# A helical minibinder against a transcriptional regulator

The starting design was an 87-residue minibinder that laid its second and fourth helices against a largely helical face of its target, a transcriptional regulator. All structures and binding changes described here were computed, not measured in the lab.

Target sequence: MLGEVCRQFRIANHIKLREIEGNPNIKTLSGFEMGVNLSSKHFMKYVRYALEHNLYNDLTMRIADGVSKGEVE

Starting design: MSEEELILARVESKLKEAESAINAGDISRARGVAYLLVLAYLAIRKSKSPRAKKARRRIRKFLRKHLPDILEDLEEFVAELAAEEAQ

Folding the sequences together gives this model.
Amino acid sequence: MLGEVCRQFRIANHIKLREIEGNPNIKTLSGFEMGVNLSSKHFMKYVRYALEHNLYNDLTMRIADGVSKGEVE
Amino acid sequence: MSEEELILARVESKLKEAESAINAGDISRARGVAYLLVLAYLAIRKSKSPRAKKARRRIRKFLRKHLPDILEDLEEFVAELAAEEAQ
């Protein structure tokens, strides 16, 4: 799911959950990564982080790969 | 081929894929493809080329019709970026 791709993006770049933008508690963001919460509002936090840290192409490639393999469905 | 042209070609391909998923009733797949459309939208958000303007319009139209929750979050994000750039 989208959350797992976002999790792999975060872990691969050595990013802690608390570094992803916003102040909802990190349990909600962890729930998004595990597929409990499917809100695109959480996805946009990873997009913001990627824009701010020159990781936009990395995030894009990971999402594209996941879509191609049916892992972001 | 420029980076923008590559992005625009991807938009055309992914809009077709997203419409196909909707027509098949596969909303989960349509949402997956829509995230790539969001990323492409943001990558070209400031381009003034007619082709980029058309692509952004087509993405918004698709999202408004089928995935309005995603469009709401995209438009909020774009508004936030614009406000930050105005400072």
């Amino acid at each position: 799911m989208l959350g797992e791709v976002c999790r792999q993006f975060r872990i691969a770049n050595h990013i802690k959950l608390r570094e992803i933008e916003g102040n909802p508690n990190i349990k909600t963001l962890s729930g998004f990564e595990m597929g409990v919460n499917l809100s695109s509002k959480h996805f946009m936090k990873y997009v913001r982080y990627a824009l701010e840290h020159n990781l936009y192409n990395d995030l894009t490639m990971r999402i594209a790969d996941g879509v191609s393999k049916g892992e972001v469905e | 081929m420029s980076e923008e042209e590559l992005i625009l070609a991807r938009v055309e391909s992914k809009l077709k894929e997203a419409e196909s998923a909707i027509n098949a009733g596969d909303i989960s797949r349509a949402r997956g493809v829509a995230y790539l459309l969001v990323l492409a939208y943001l990558a070209i958000r400031k381009s003034k080329s007619p082709r980029a303007k058309k692509a952004r319009r087509r993405i918004r139209k698709f999202l408004r019709k089928h995935l309005p929750d995603i469009l709401e979050d995209l438009e909020e994000f774009v508004a936030e970026l614009a406000a930050e750039e105005a400072q």

On binder helix 2, Y35, L36, V38 and L39 covered a hydrophobic surface, with L39 nestled among target F43, V47, Y56, T60 and I63. From helix 4, F77 lay against target M44, V47, R48 and L51. Around it, binder D73 hydrogen-bonded to target S40 and the K41 backbone, D73 and E76 formed salt bridges with target K41, and E80 and E84 paired with target R48. Each step modified the baseline, meaning the best design so far.

## Helix 2 and the target's C-terminal end

With S28G+I59V, the predicted interaction with the target benefited. Binder S28 had rested against target E73, whereas glycine only grazed V72 and E73. Binder position 59 made no lasting contact before or after, and D73 lost its salt bridge to target K41. These contacts did not explain the gain. Both changes were carried forward.

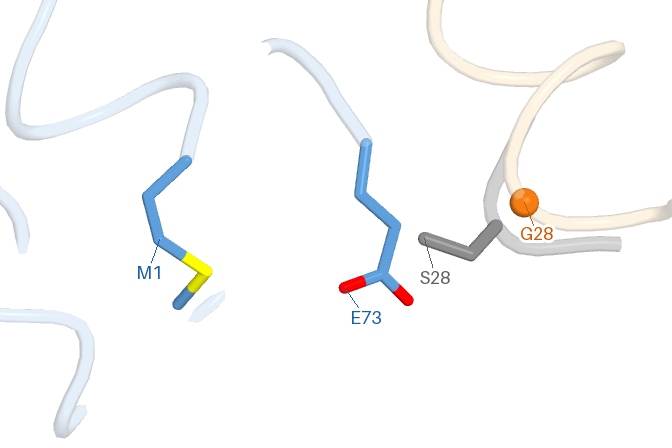
S28G near target M1 and E73, with the old side chain in gray, the new in orange and target residues in blue. Here and below, any dashes link polar atoms that lie close in one sampled model; only those that persist from model to model count as bonds in the text.

R29H+V33L+A40L+D69Q was, by prediction, probably a better binder. L33 settled against target V67, which the shorter valine had only brushed, although binder L36 lost its contact there. The new H29, L40 and Q69 made only glancing contacts, while binder R31 came to lie against target L38 and E73. Leucine's longer hydrophobic reach may have helped, but it was not tested alone. All four changes entered the baseline.

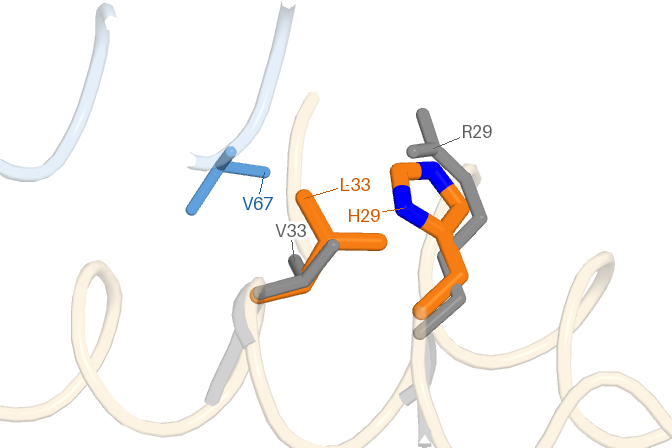
R29H and V33L beside target V67.

## The S40–K41 edge and the hydrophobic center

The predicted call on K14A+G28R+D73E+A83E was reduced binding, so the baseline stood. The binder's new glutamate at 73 still touched target S40 and K41 but lacked aspartate's hydrogen bonds, perhaps because the extra methylene misplaced the carboxylate. R28 reached the target's E73, while binder R31 left target L38 and E73. Binder positions 14 and 83 stayed off the interface.

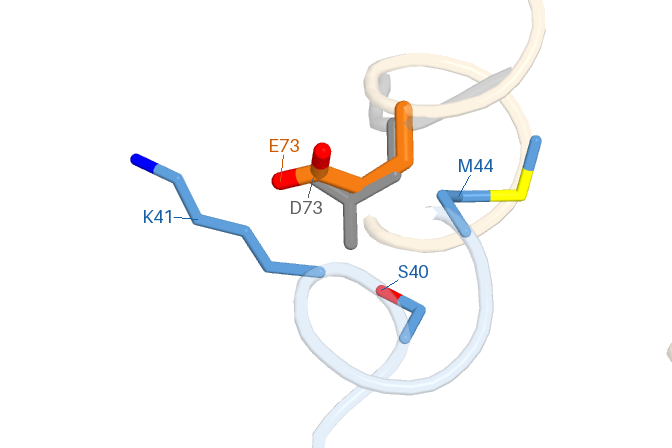
D73E with target S40, K41 and M44.

Given H29Y+L39V+F77L+L81A, the model expected greatly diminished binding, and nothing was kept. V39 retained the backbone hydrogen bond to target Y56 but no longer reached F43, V47 or I63. L77 lost target L51, and A81 gave up light contact with R48 and L51. Although Y29 met target V67, shrinking the central side chains probably left the hydrophobic surface poorly filled.

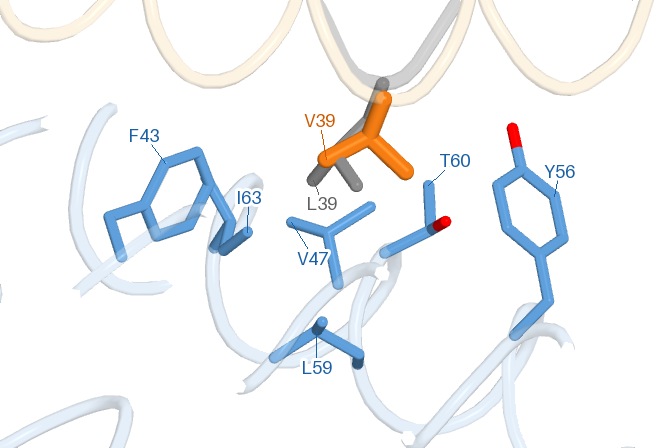
L39V among target F43, V47, Y56, L59, T60 and I63.

The computed effect of V38F+L42T+D73L+L81S was unfavorable, and the set was dropped. F38 traded target M44 for F43 and V47, T42 leaned on V47, and S81 made no lasting contact. L73 lay against target S40, K41 and M44, but its side chain could not accept hydrogen bonds. The added nonpolar contact apparently did not make up for the polar ones lost.

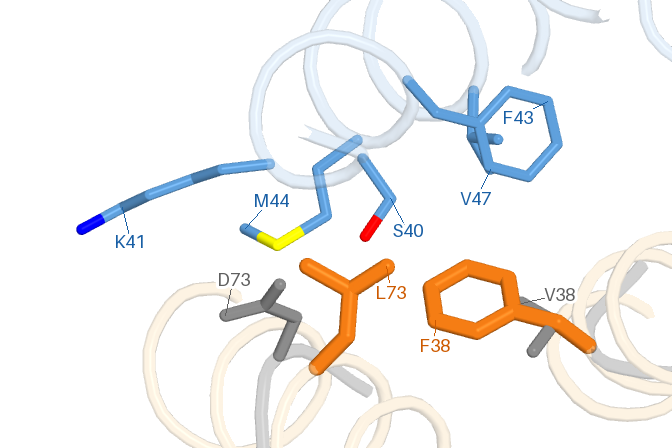
D73L and V38F with target S40, K41, F43, M44 and V47.

H29K+L36Y+V38F+E80R was modelled as a looser binder than the baseline and was set aside. Y36 and F38 added bulk against the same target partners as before, I63 and A64 for one and M44 for the other, while K29 fell out of contact. R80 replaced a salt bridge to target R48 with a nearby like charge, a plausible source of repulsion.

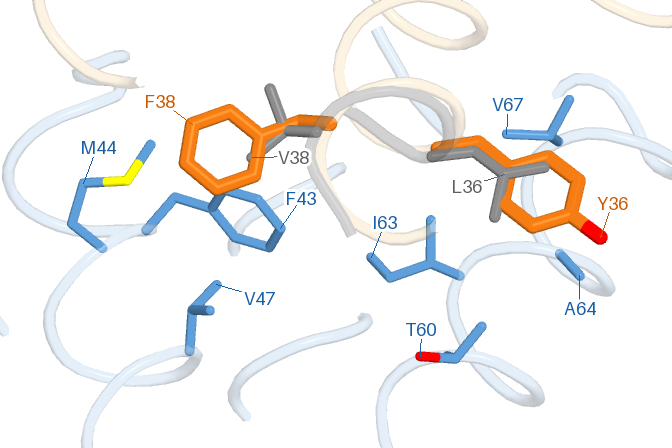
L36Y and V38F against target F43, M44, V47, T60, I63, A64 and V67.

With G32Y+L42V+I70L+D73S, the predicted interaction suffered badly, and the baseline remained. The variant could not be placed reliably, so its contacts were unknown. Binder G32 had sat close to target V67, V72 and E73, where a tyrosine may not have fitted. L42 and I70 had made only light contacts, while serine may have failed to reproduce the hydrogen bonds of D73.

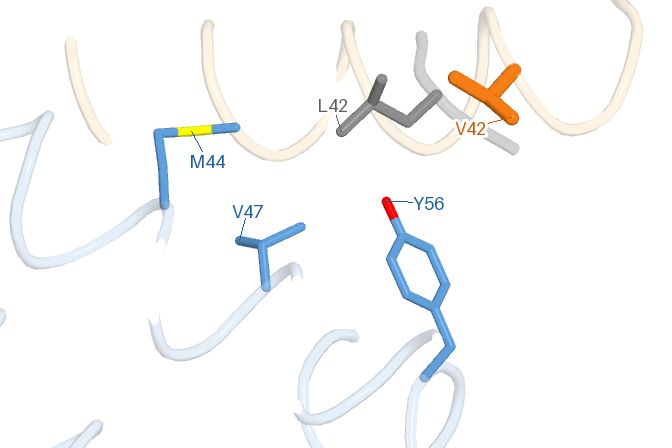
L42V, laid onto the baseline's pose, with target M44, V47 and Y56.

For R31F+L39M+D73K+F77Y, the prediction was sharply reduced binding, and the changes were discarded. No trustworthy arrangement emerged. All four original residues had been engaged with the target, including L39 and F77 at the hydrophobic center. Lysine at 73 would also have brought positive charge toward target K41, though no single cause could be separated out.

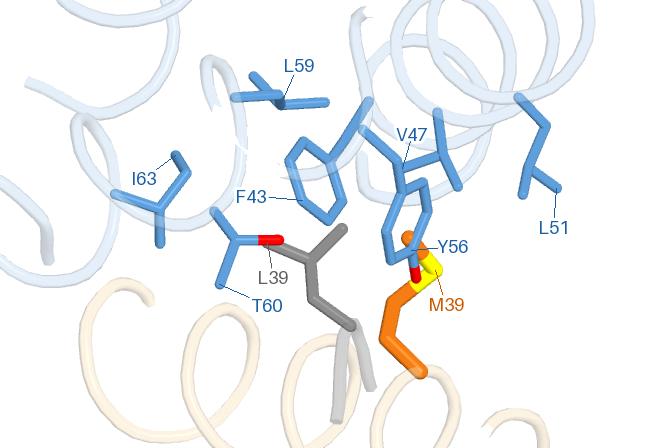
L39M, laid onto the baseline's pose, among target F43, V47, L51, Y56, L59, T60 and I63.

Given L39I+L42W+D73H+E76Y, much weaker binding was expected, and the baseline held. I39 lost target V47 and Y56, including the backbone hydrogen bond, suggesting that branching mattered as well as size. H73 shifted toward target L38, with a backbone hydrogen bond to S40 but no hold on K41. Y76 touched target K41 and M44 without a salt bridge. W42 spread over target M44, V47 and L51, possibly crowding its neighbors, since binder V38 lost M44 and F77 lost V47.

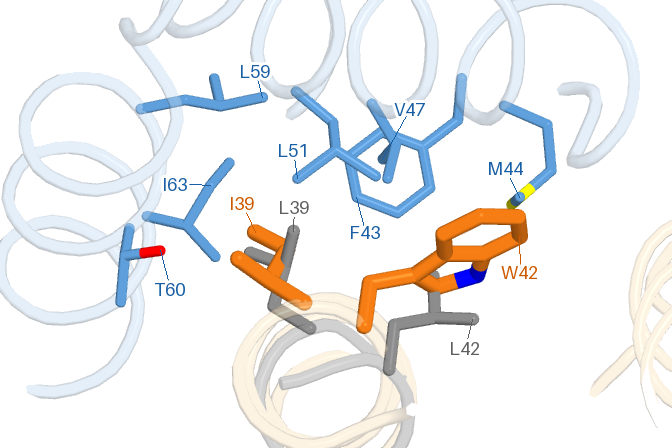
L39I and L42W with target F43, M44, V47, L51, L59, T60 and I63.

## The middle of helix 2 and the charged rim

G28L+L33I+Y35M+L42A had an unfavorable predicted effect and was not retained. M35 kept target L2 and F43 and added S40, but lacked tyrosine's contact with V72. I33 only skimmed target V67, where leucine had sat firmly, and L28 and A42 remained marginal. A weaker hold on the target's C-terminal end was one possible explanation.

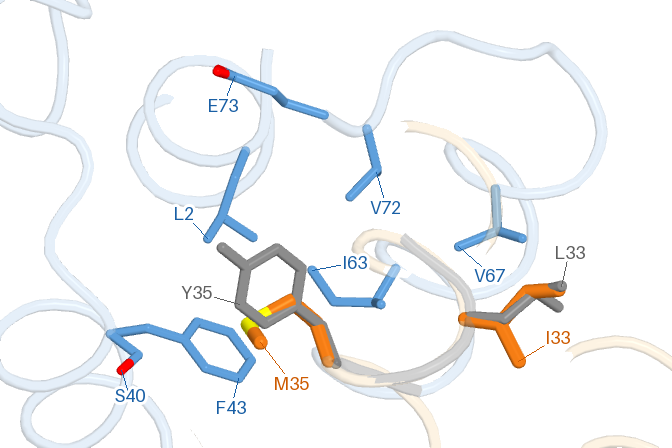
Y35M and L33I with target L2, S40, F43, I63, V67, V72 and E73.

L36F+I70T+E76A+E84R was modelled as about as tight a binder as the baseline, which stayed in place. F36 added target T60 to I63 and A64, and T70 gained a hydrogen bond to target S40. A76 gave up the salt bridge to target K41, while R84 exchanged the one to R48 for another to target E52, despite sitting near R48's like charge. Either gains and losses cancelled, or these outer salt bridges contributed little.

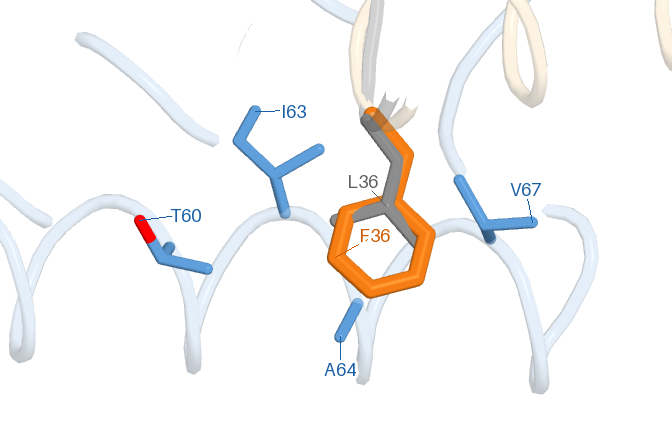
L36F against target T60, I63, A64 and V67.

## The surface around target F43 and V47

With L33M+L39A, the modelled interaction suffered, and neither change was kept. M33 still rested on target V67. A39 preserved the backbone hydrogen bond to target Y56 and contact with V47, but withdrew from F43, T60 and I63. Binder D73 also lost its bond to the target K41 backbone. An underfilled pocket at binder position 39 seemed the likeliest cause.

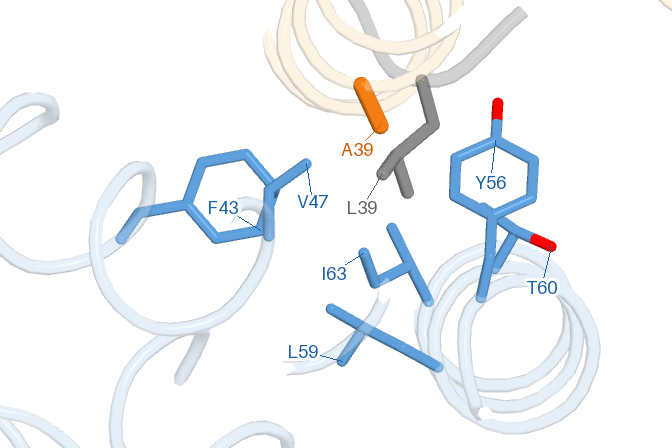
L39A among target F43, V47, Y56, L59, T60 and I63.

R31L+F77M+L81Y+E84G was predicted to be a far worse binder and went no further. L31 lost target L38 and E73, and G84 lost the salt bridge to target R48. M77 kept target M44, V47 and R48 but not L51, which Y81 now covered. A flexible methionine may have been a poor substitute for the flat phenyl ring, though the peripheral losses could also have counted.

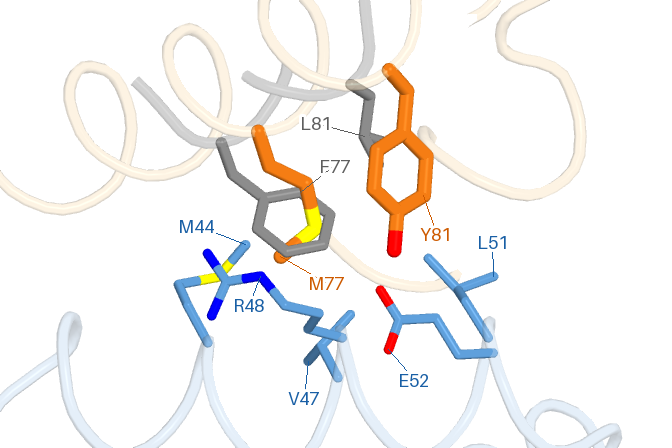
F77M and L81Y with target M44, V47, R48, L51 and E52.

The computed call on G28N+L39T+L42R+D73P was greatly reduced binding, leaving the baseline unchanged. The model found no dependable placement. Judging from the old contacts, T39 and R42 would have brought polar and charged groups to the hydrophobic patch around target V47. Proline removed the carboxylate facing target S40 and may have distorted helix 4.

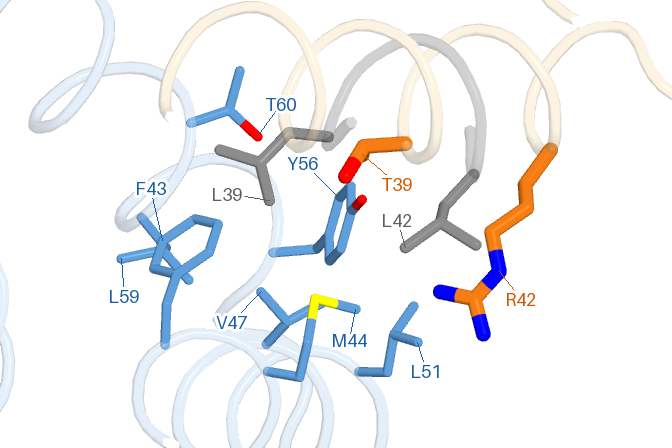
L39T and L42R, laid onto the baseline's pose, with target F43, M44, V47, L51, Y56, L59 and T60.

Given Y35F+L36F+I70R+E76Y, the model expected severely diminished binding, and the set was rejected. The complex was too uncertain for contacts to be read. L36F and loss of the E76 salt bridge had already appeared in a neutral step. Suspicion therefore fell more on the missing Y35 hydroxyl, or on bulky R70 and Y76 near target S40 and K41.

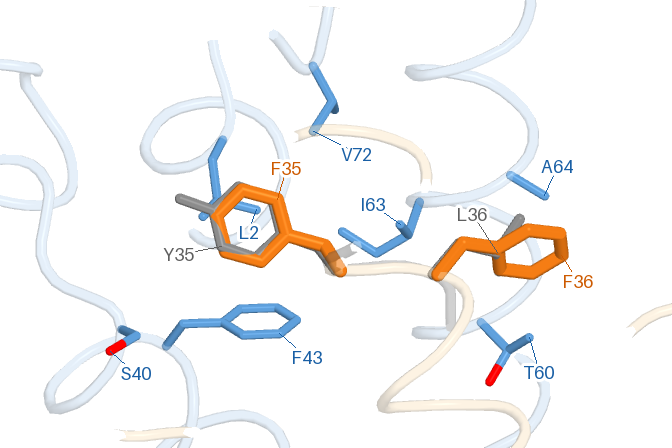
Y35F and L36F with target L2, S40, F43, T60, I63, A64 and V72.

The predicted effect of G28F+Y35R+L39I+F77Y was strongly unfavorable, and it was not adopted. Again the binding geometry was unresolved. Arginine would have put charge where the Y35 ring had covered target L2, F43 and V72, while I39 and Y77 reshaped the central contacts. Any of these, or the bulk of F28, could have contributed.

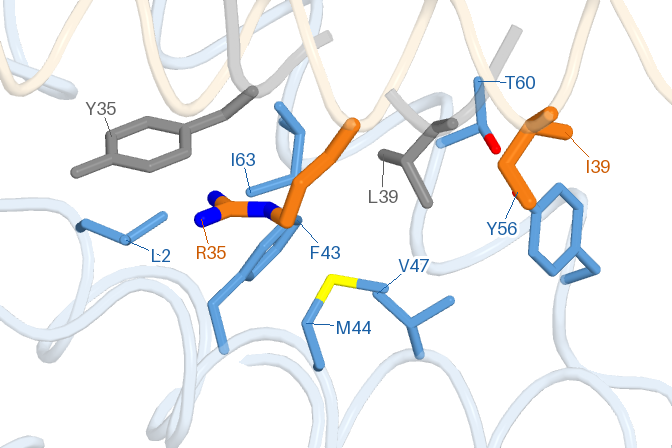
Y35R and L39I, laid onto the baseline's pose, with target L2, F43, M44, V47, Y56, T60 and I63.

## The interface as a whole

The best design was S28G+R29H+V33L+A40L+I59V+D69Q, from the first two steps. It had a confidently modelled interface and was predicted to bind far better than the start.

Final design: MSEEELILARVESKLKEAESAINAGDIGHARGLAYLLVLLYLAIRKSKSPRAKKARRRVRKFLRKHLPQILEDLEEFVAELAAEEAQ

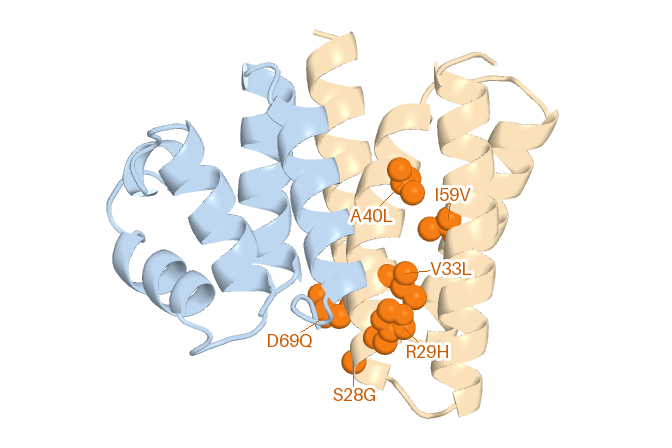
The final complex, with the target pale blue, the binder pale orange and side chains that differ from the start as orange spheres.

Because changes always came in groups, preferences at single positions remained inferences. The predictions favored a binder with leucine at 39 filling the pocket between target F43, V47, Y56, T60 and I63, phenylalanine at 77 reaching from target M44 to L51, and tyrosine at 35 over target L2, F43 and V72. Nonpolar L33, L36 and V38 extended that surface, with G28 and R31 beside the target's C-terminus.

At the polar edge, they favored aspartate at binder 73, hydrogen-bonded to target S40 and the K41 backbone. Glutamates at 76, 80 and 84 complemented target K41 and R48, though those at 76 and 84 appeared replaceable. The predictions argued against shrinking or rebranching L39, replacing Y35, D73 or F77, reversing the charge at binder 80, or bringing charged side chains onto the target's hydrophobic center.